Researcher: The target is a glutaredoxin domain-containing protein from Bacillota.

Target sequence: MVTFYGSHICGGCREAKELFAQKGFSDFQFVEITESTDNLRAFLQLRDHREELRQAREAGMIGIPCFVREDGSITLEAADVLKEAGLGC

Starting binder: MKRVKKKLKKFKKLASSGFMQDEYEIIKYLVKKAENDEEFDEEDVERLLDNLIDKTKKILKRMKANS

Co-folded model of the target and the binder:
């Protein structure tokens, strides 16, 4: 199961959700970062500290969508998540 | 809250040409949440907003220097 940090406000997050639905991938938990202070803090711990988010920090971007794998590794690419799930093979 | 709203207006101006529009809409929503929900931490929102402003200003400067 992949943890999907994002927001309904973000166009890229909506596109990622649509792509996951098109490919039949549902093994993720969406975390809306605007829903609660706990959700925002959980994401900001990643954004403030993780190397995978450094480019977003330096670009003045929030850094969503952000996908956290079960082993704790991060990708910002929905395509990586789908490839790892074997969808389209 | 007046300080955070002033910063939000500043970021809106930086984002006005469609650059960083999703970031603006998200931070605007967070500011409204912090305003209406005392348990929503204004400090987290303000720190994020400060970073967005600072980095966007630097990037816009570099883009003008390179064009």
């Amino acid at each position: 199961m992949v943890t999907f940090y994002g927001s309904h406000i973000c166009g890229g997050c909506r596109e990622a959700k649509e792509l996951f639905a098109q490919k039949g991938f549902s093994d993720f938990q969406f975390v809306e970062i605007t829903e609660s202070t706990d959700n925002l803090r959980a994401f900001l711990q990643l954004r403030d500290h993780r190397e995978e988010l450094r480019q977003a920090r330096e670009a003045g971007m929030i850094g969503i969508p952000c996908f956290v794998r079960e082993d704790g590794s991060i990708t910002l690419e929905a395509a990586d998540v789908l490839k790892e799930a074997g969808l389209g093979c | 809250m007046k300080r955070v709203k002033k910063k939000l207006k500043k970021f809106k101006k930086l984002a006005s040409s469609g650059f960083m529009q999703d970031e603006y809409e998200i931070i605007k929503y967070l500011v409204k949440k912090a305003e209406n929900d005392e348990e929503f931490d204004e400090e987290d929102v303000e720190r994020l907003l400060d970073n967005l402003i600072d980095k966007t200003k630097k990037i816009l400067k570099r883009m003008k220097a390179n064009s």

All structures and outcomes here are computed predictions, not measurements.

What does swapping binder F40 for isoleucine do?

Modeller: F40I ranks about level with the starting design, so F40 stays. This loop phenylalanine lies against target S36, T37 and L40, while the smaller isoleucine reaches only S36. New hydrogen bonds from binder K33 and E39 may offset the lost packing.

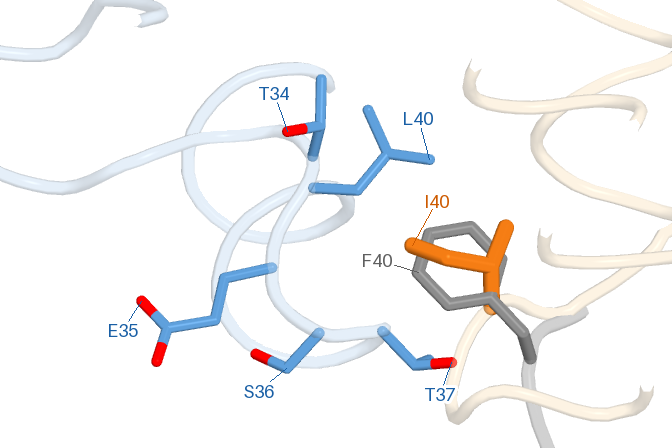
F40I beside target S36, T37 and L40, with the old side chain gray, the new one orange and target residues blue. Here and below, any dashes link polar atoms that lie close in one sampled model; the text follows the consensus of the predictions, so the two can differ.

Researcher: What about E25L, in the binder's second helix?

Modeller: Predicted affinity is essentially unchanged, and the swap is dropped. Either side chain only grazes target I9, so leucine probably has little surface to bury.

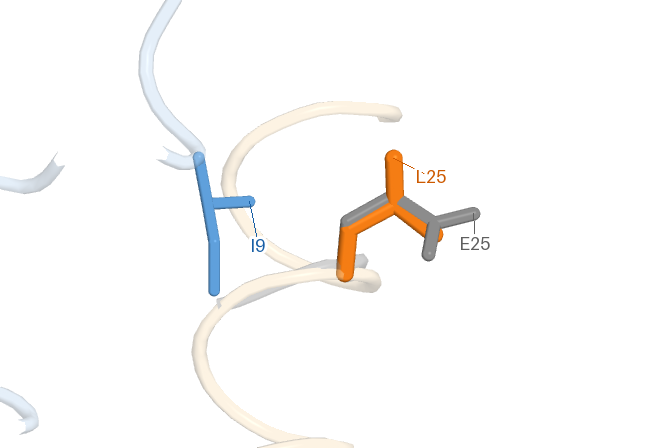
E25L near target I9.

Researcher: And N51E, in the third helix?

Modeller: It also ranks about the same, leaving N51 in place. A hydrogen bond to target R47 becomes a salt bridge, but the new negative charge sits near target D48, and binder L48 and L52 lose some packing. These effects may cancel.

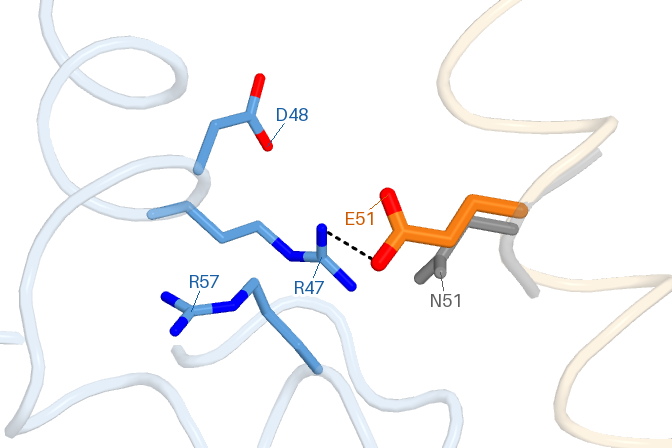
N51E with target R47, D48 and R57.

Researcher: How does E23D fare in the second helix?

Modeller: This candidate ranks lower. Glutamate rests against target M61 and I62, whereas aspartate, one carbon shorter, touches only I62. Binder M20 also loses target G60, though other contacts form. Since the charge is the same, reach seems to matter.

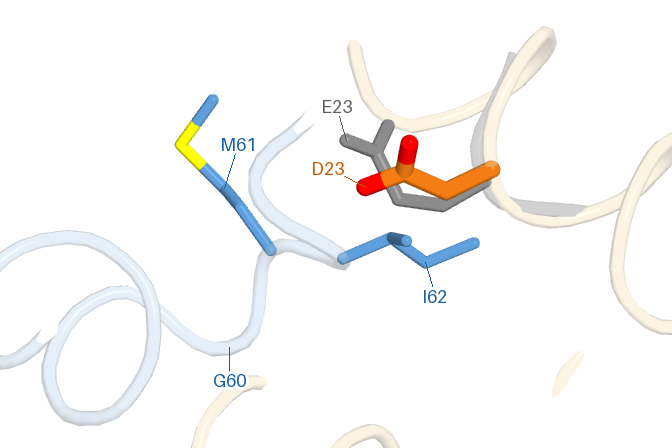
E23D with target G60, M61 and I62.

Researcher: What if that position takes leucine, E23L?

Modeller: Predicted affinity decreases sharply. The binder cannot be placed reliably on the target, so there are no new contacts to interpret. Branched, nonpolar leucine appears to be a poor substitute for glutamate, even beside the target's hydrophobic M61 and I62.

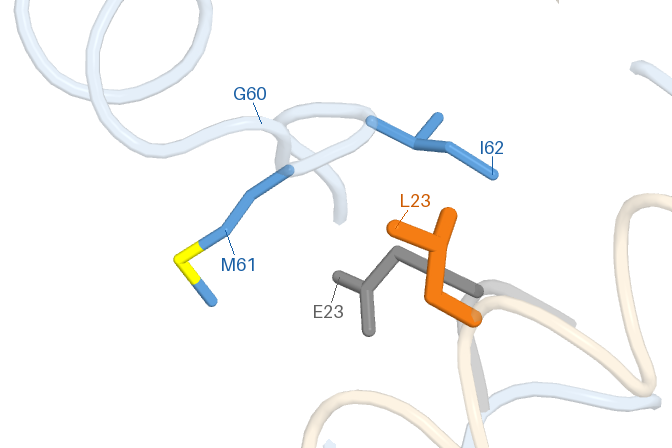
E23L laid onto the earlier design's pose, with target G60, M61 and I62.

Researcher: Further along that helix, what does Y29F do?

Modeller: The predicted effect is neutral, so the starting design stands. Both rings lie against target I9 and T34, suggesting that the tyrosine hydroxyl contributes little.

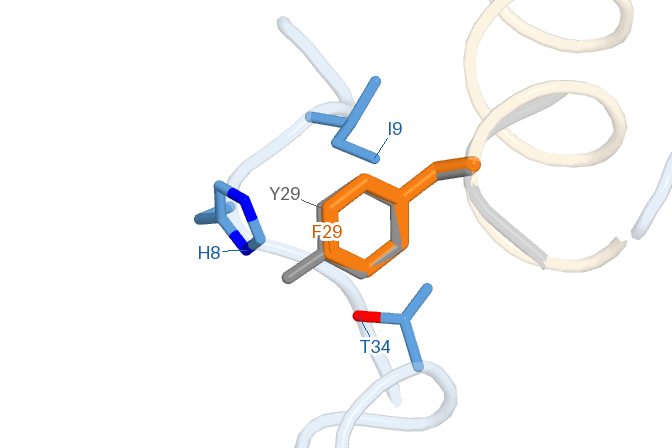
Y29F with target H8, I9 and T34.

Researcher: And Y29E?

Modeller: It ranks higher and becomes the best design so far. Glutamate still meets target I9 and T34, while binder K33 moves its hydrogen bond from the backbone of target E35 to that of T34. A ring seems unnecessary here. Glutamate's carbons may supply enough packing while its charge helps position K33, one helical turn away, but the contacts don't settle the cause.

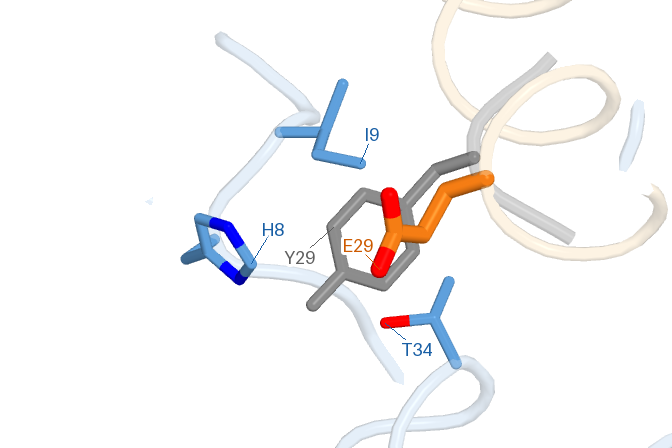
Y29E with target H8, I9 and T34.

Researcher: With E29 carried forward, what happens with R47Y in the binder's third helix?

Modeller: That swap is expected to reduce affinity. Arginine forms a salt bridge with target D48. Tyrosine touches and hydrogen-bonds to the same residue but cannot pair with its charge. That may be the cost, along with lost packing against target L40 and L44.

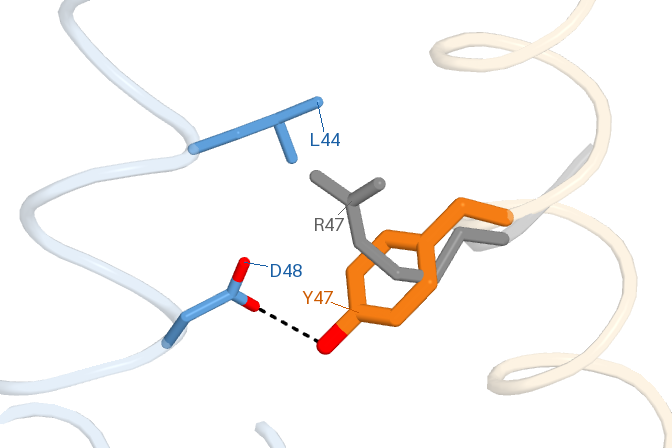
Binder R47Y with target L44 and D48.

Researcher: Back at binder position 23, how does E23M do?

Modeller: It ranks worse. Methionine keeps the contacts with target M61 and I62, yet binder M20 comes away from target G60 and M61. With aspartate and leucine also falling short, the position seems to need glutamate's length and its carboxylate together.

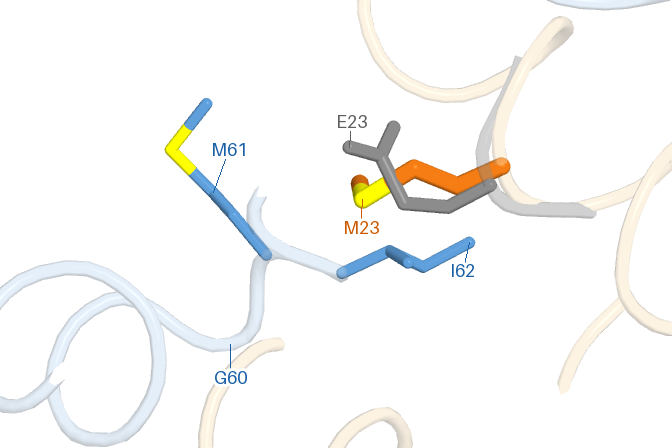
E23M with target G60, M61 and I62.

Researcher: What about V45Y, in the third helix?

Modeller: The predicted effect is negative. Valine hardly reaches target L40, while tyrosine settles against it and hydrogen-bonds to target T37. Binder D37 gains hydrogen bonds too, but binder D22 and K33 lose theirs to the target backbone, and binder E39 approaches the like charge of target D38. The ring may gain its contacts by disturbing the wider fit.

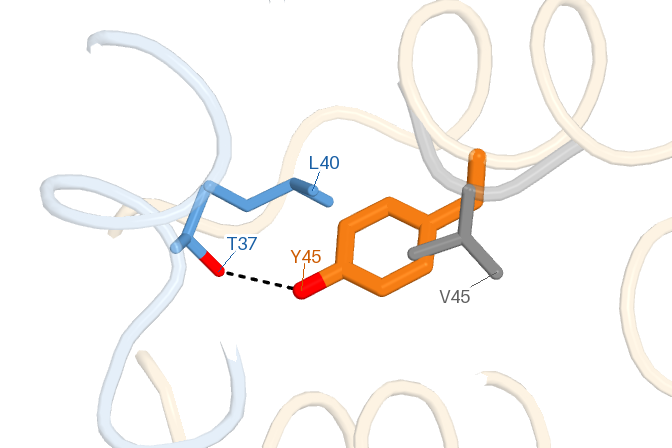
V45Y with target T37 and L40.

Researcher: And tyrosine at binder position 51, N51Y?

Modeller: This candidate ranks far lower. Asparagine's hydrogen bond to target R47 gives way to packing against target R47 and R57, plus a hydrogen bond to the R57 backbone. Other contacts appear, but binder D44 loses target L44 and binder L52 loses target G60. Since glutamate is tolerated here, bulk may be the problem, though the contacts don't explain so large a drop.

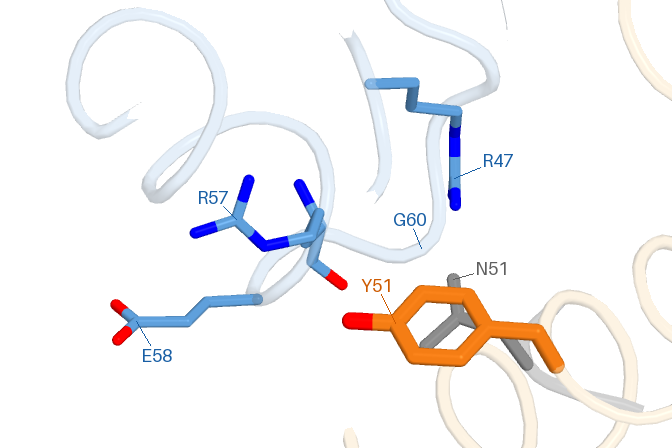
N51Y with target R47, R57, E58 and G60.

Researcher: What does L52W do next door?

Modeller: Predicted affinity decreases greatly. Leucine fits against the target's G60, M61 and I62 loop. Tryptophan loses M61, and further off, packing against target L40 and L44 and the salt bridge to target D48 disappear. The large indole may shift how the whole helix sits.

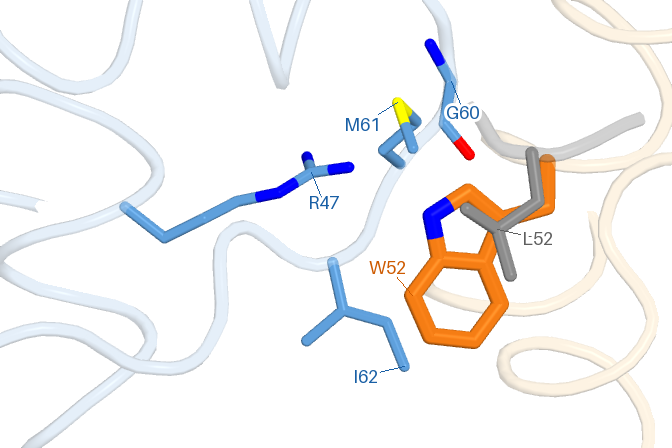
L52W with target R47, G60, M61 and I62.

Researcher: How does D44L fare, earlier in that helix?

Modeller: It is expected to enhance affinity and joins Y29E in the best design so far. Aspartate forms a salt bridge with target R41 and touches target L44. Leucine gives up that bridge but nestles against target L40, R41 and L44. Two leucines and an arginine's carbon stem make a largely nonpolar patch, which plausibly suits it better. Binder D41 still pairs with the R41 charge. The gain comes despite losses elsewhere, including binder R47's salt bridge to target D48.

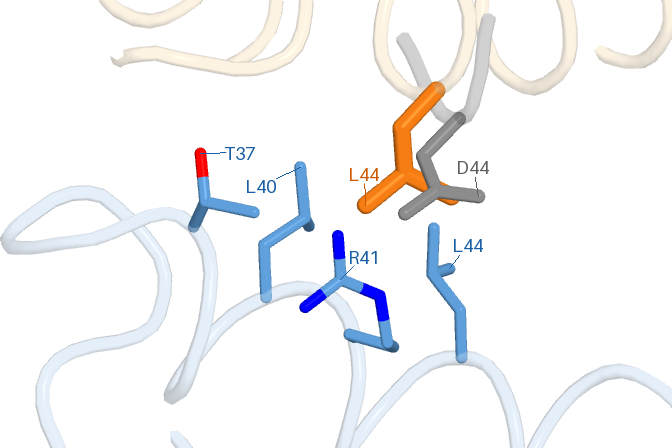
Binder D44L with target T37, L40, R41 and L44.

Researcher: On that background, what about K55Y?

Modeller: The ranking hardly moves, so K55 stays. In the third helix, lysine lies against target E58 and G60. Tyrosine meets target R57 and E58 instead, and binder L52 picks up target M61. It looks like an even exchange of packing.

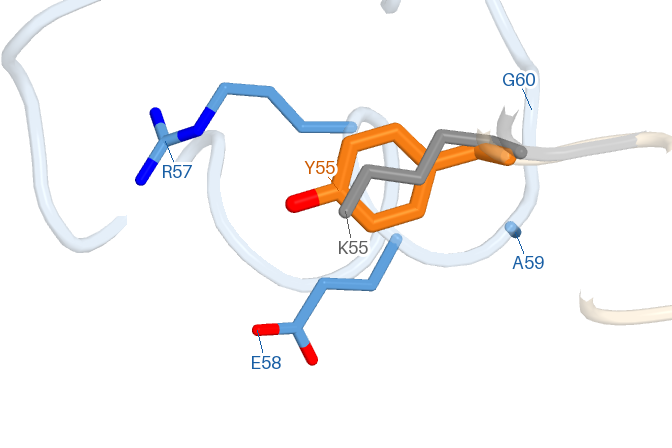
K55Y with target R57, E58, A59 and G60.

Researcher: What happens with L44E in the binder?

Modeller: It ranks lower. Glutamate keeps contact with target L44 but loses target L40 and R41. Several contacts return elsewhere, including the salt bridge to target D48, without making up the difference. Both acidic residues trail leucine here, supporting the idea that this patch prefers a hydrophobic partner.

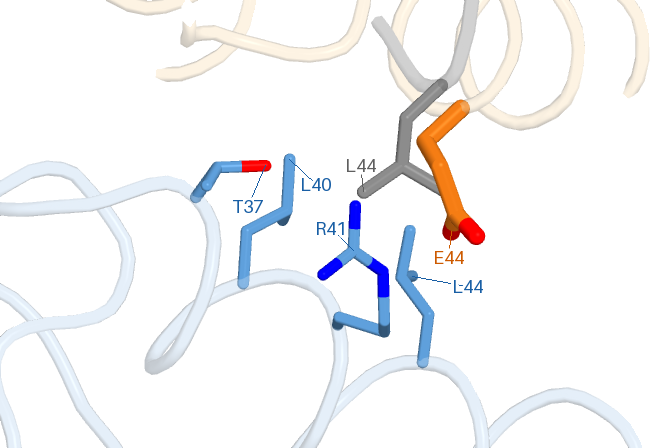
Binder L44E with target T37, L40, R41 and L44.

Researcher: And D41H, in the loop before that helix?

Modeller: Predicted affinity decreases. Histidine preserves the packing and backbone hydrogen bond with target T37, but the salt bridge to target R41 becomes a hydrogen bond. Binder L44 also loses target L40 and L44. Aspartate's charge probably helps hold this region in place.

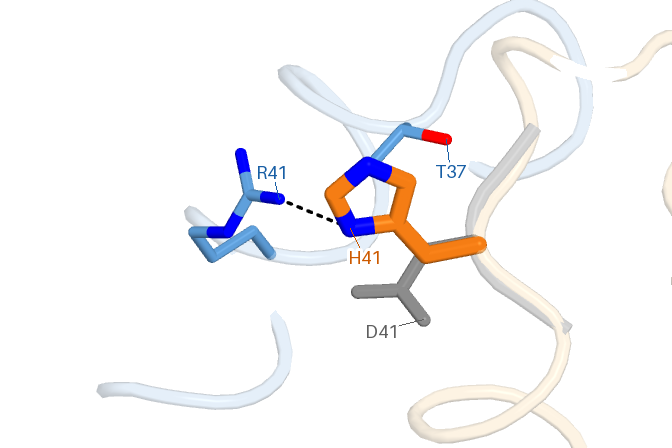
Binder D41H with target T37 and R41.

Researcher: What does M20F do, in the loop before the second helix?

Modeller: It makes no appreciable difference to the ranking, and M20 is kept. Both side chains rest against target G60 and M61, so the ring seems to offer nothing beyond methionine's nonpolar contact.

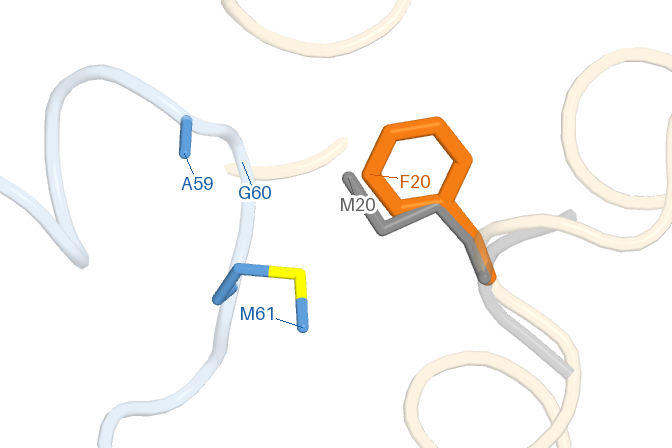
M20F with target A59, G60 and M61.

Researcher: How about D22L, in the second helix?

Modeller: Predicted affinity increases, and the swap is kept. Aspartate's hydrogen bond to the backbone of target G11 is replaced by leucine packing against target I9 and C10. Binder E23 gains a hydrogen bond to the backbone of target I62, binder I26 trades target S7 for T34, and binder M20 loses target M61. Covering nonpolar surface may be worth more than the old hydrogen bond, and the new E23 bond may contribute.

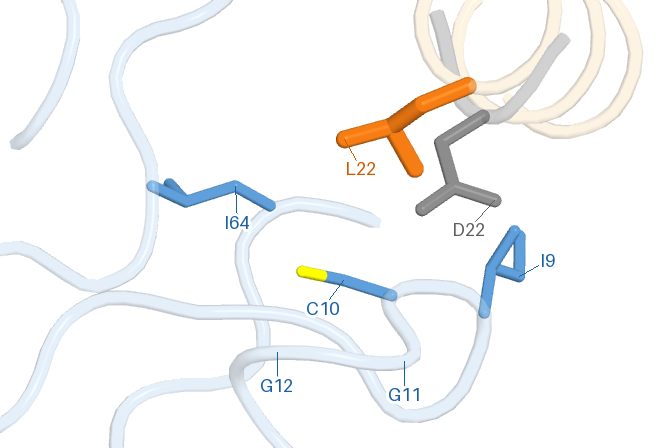
D22L with target I9, C10 and G11.

Researcher: Which design is best overall?

Modeller: The one carrying Y29E, D44L and D22L. It ranks far higher than the start, and its interface is predicted with confidence.

Its sequence is: MKRVKKKLKKFKKLASSGFMQLEYEIIKELVKKAENDEEFDEELVERLLDNLIDKTKKILKRMKANS

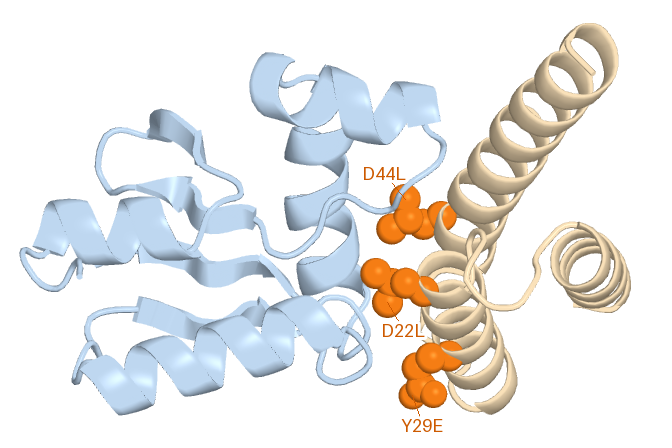
The final complex, with the target pale blue, the binder pale orange and the side chains from D22L, Y29E and D44L as orange spheres.

Researcher: What does this target want from a binder?

Modeller: The predictions favor medium-sized hydrophobic side chains on its nonpolar patches. Binder L22 covers target I9 and C10, binder L44 meets target L40, R41 and L44, and binder L52 sits against target I62. Binder I26, L30 and L48 add to this packing, though no swap tests them.

They also favor particular polar residues on the binder: glutamate at 23 to reach target M61 and I62, glutamate over an aromatic ring at 29 beside target I9 and T34, and aspartate at 41 to pair with target R41. Binder position 51 accepts asparagine or glutamate opposite target R47, while positions 20, 25, 40 and 55 each tolerate the one alternative tried.

The predictions argue against large aromatics at binder positions 45, 47, 51 and 52, acidic residues at 44, histidine at 41, and shortening E23 or making it nonpolar. An added contact is best judged alongside what the rest of the modelled interface gives up for it.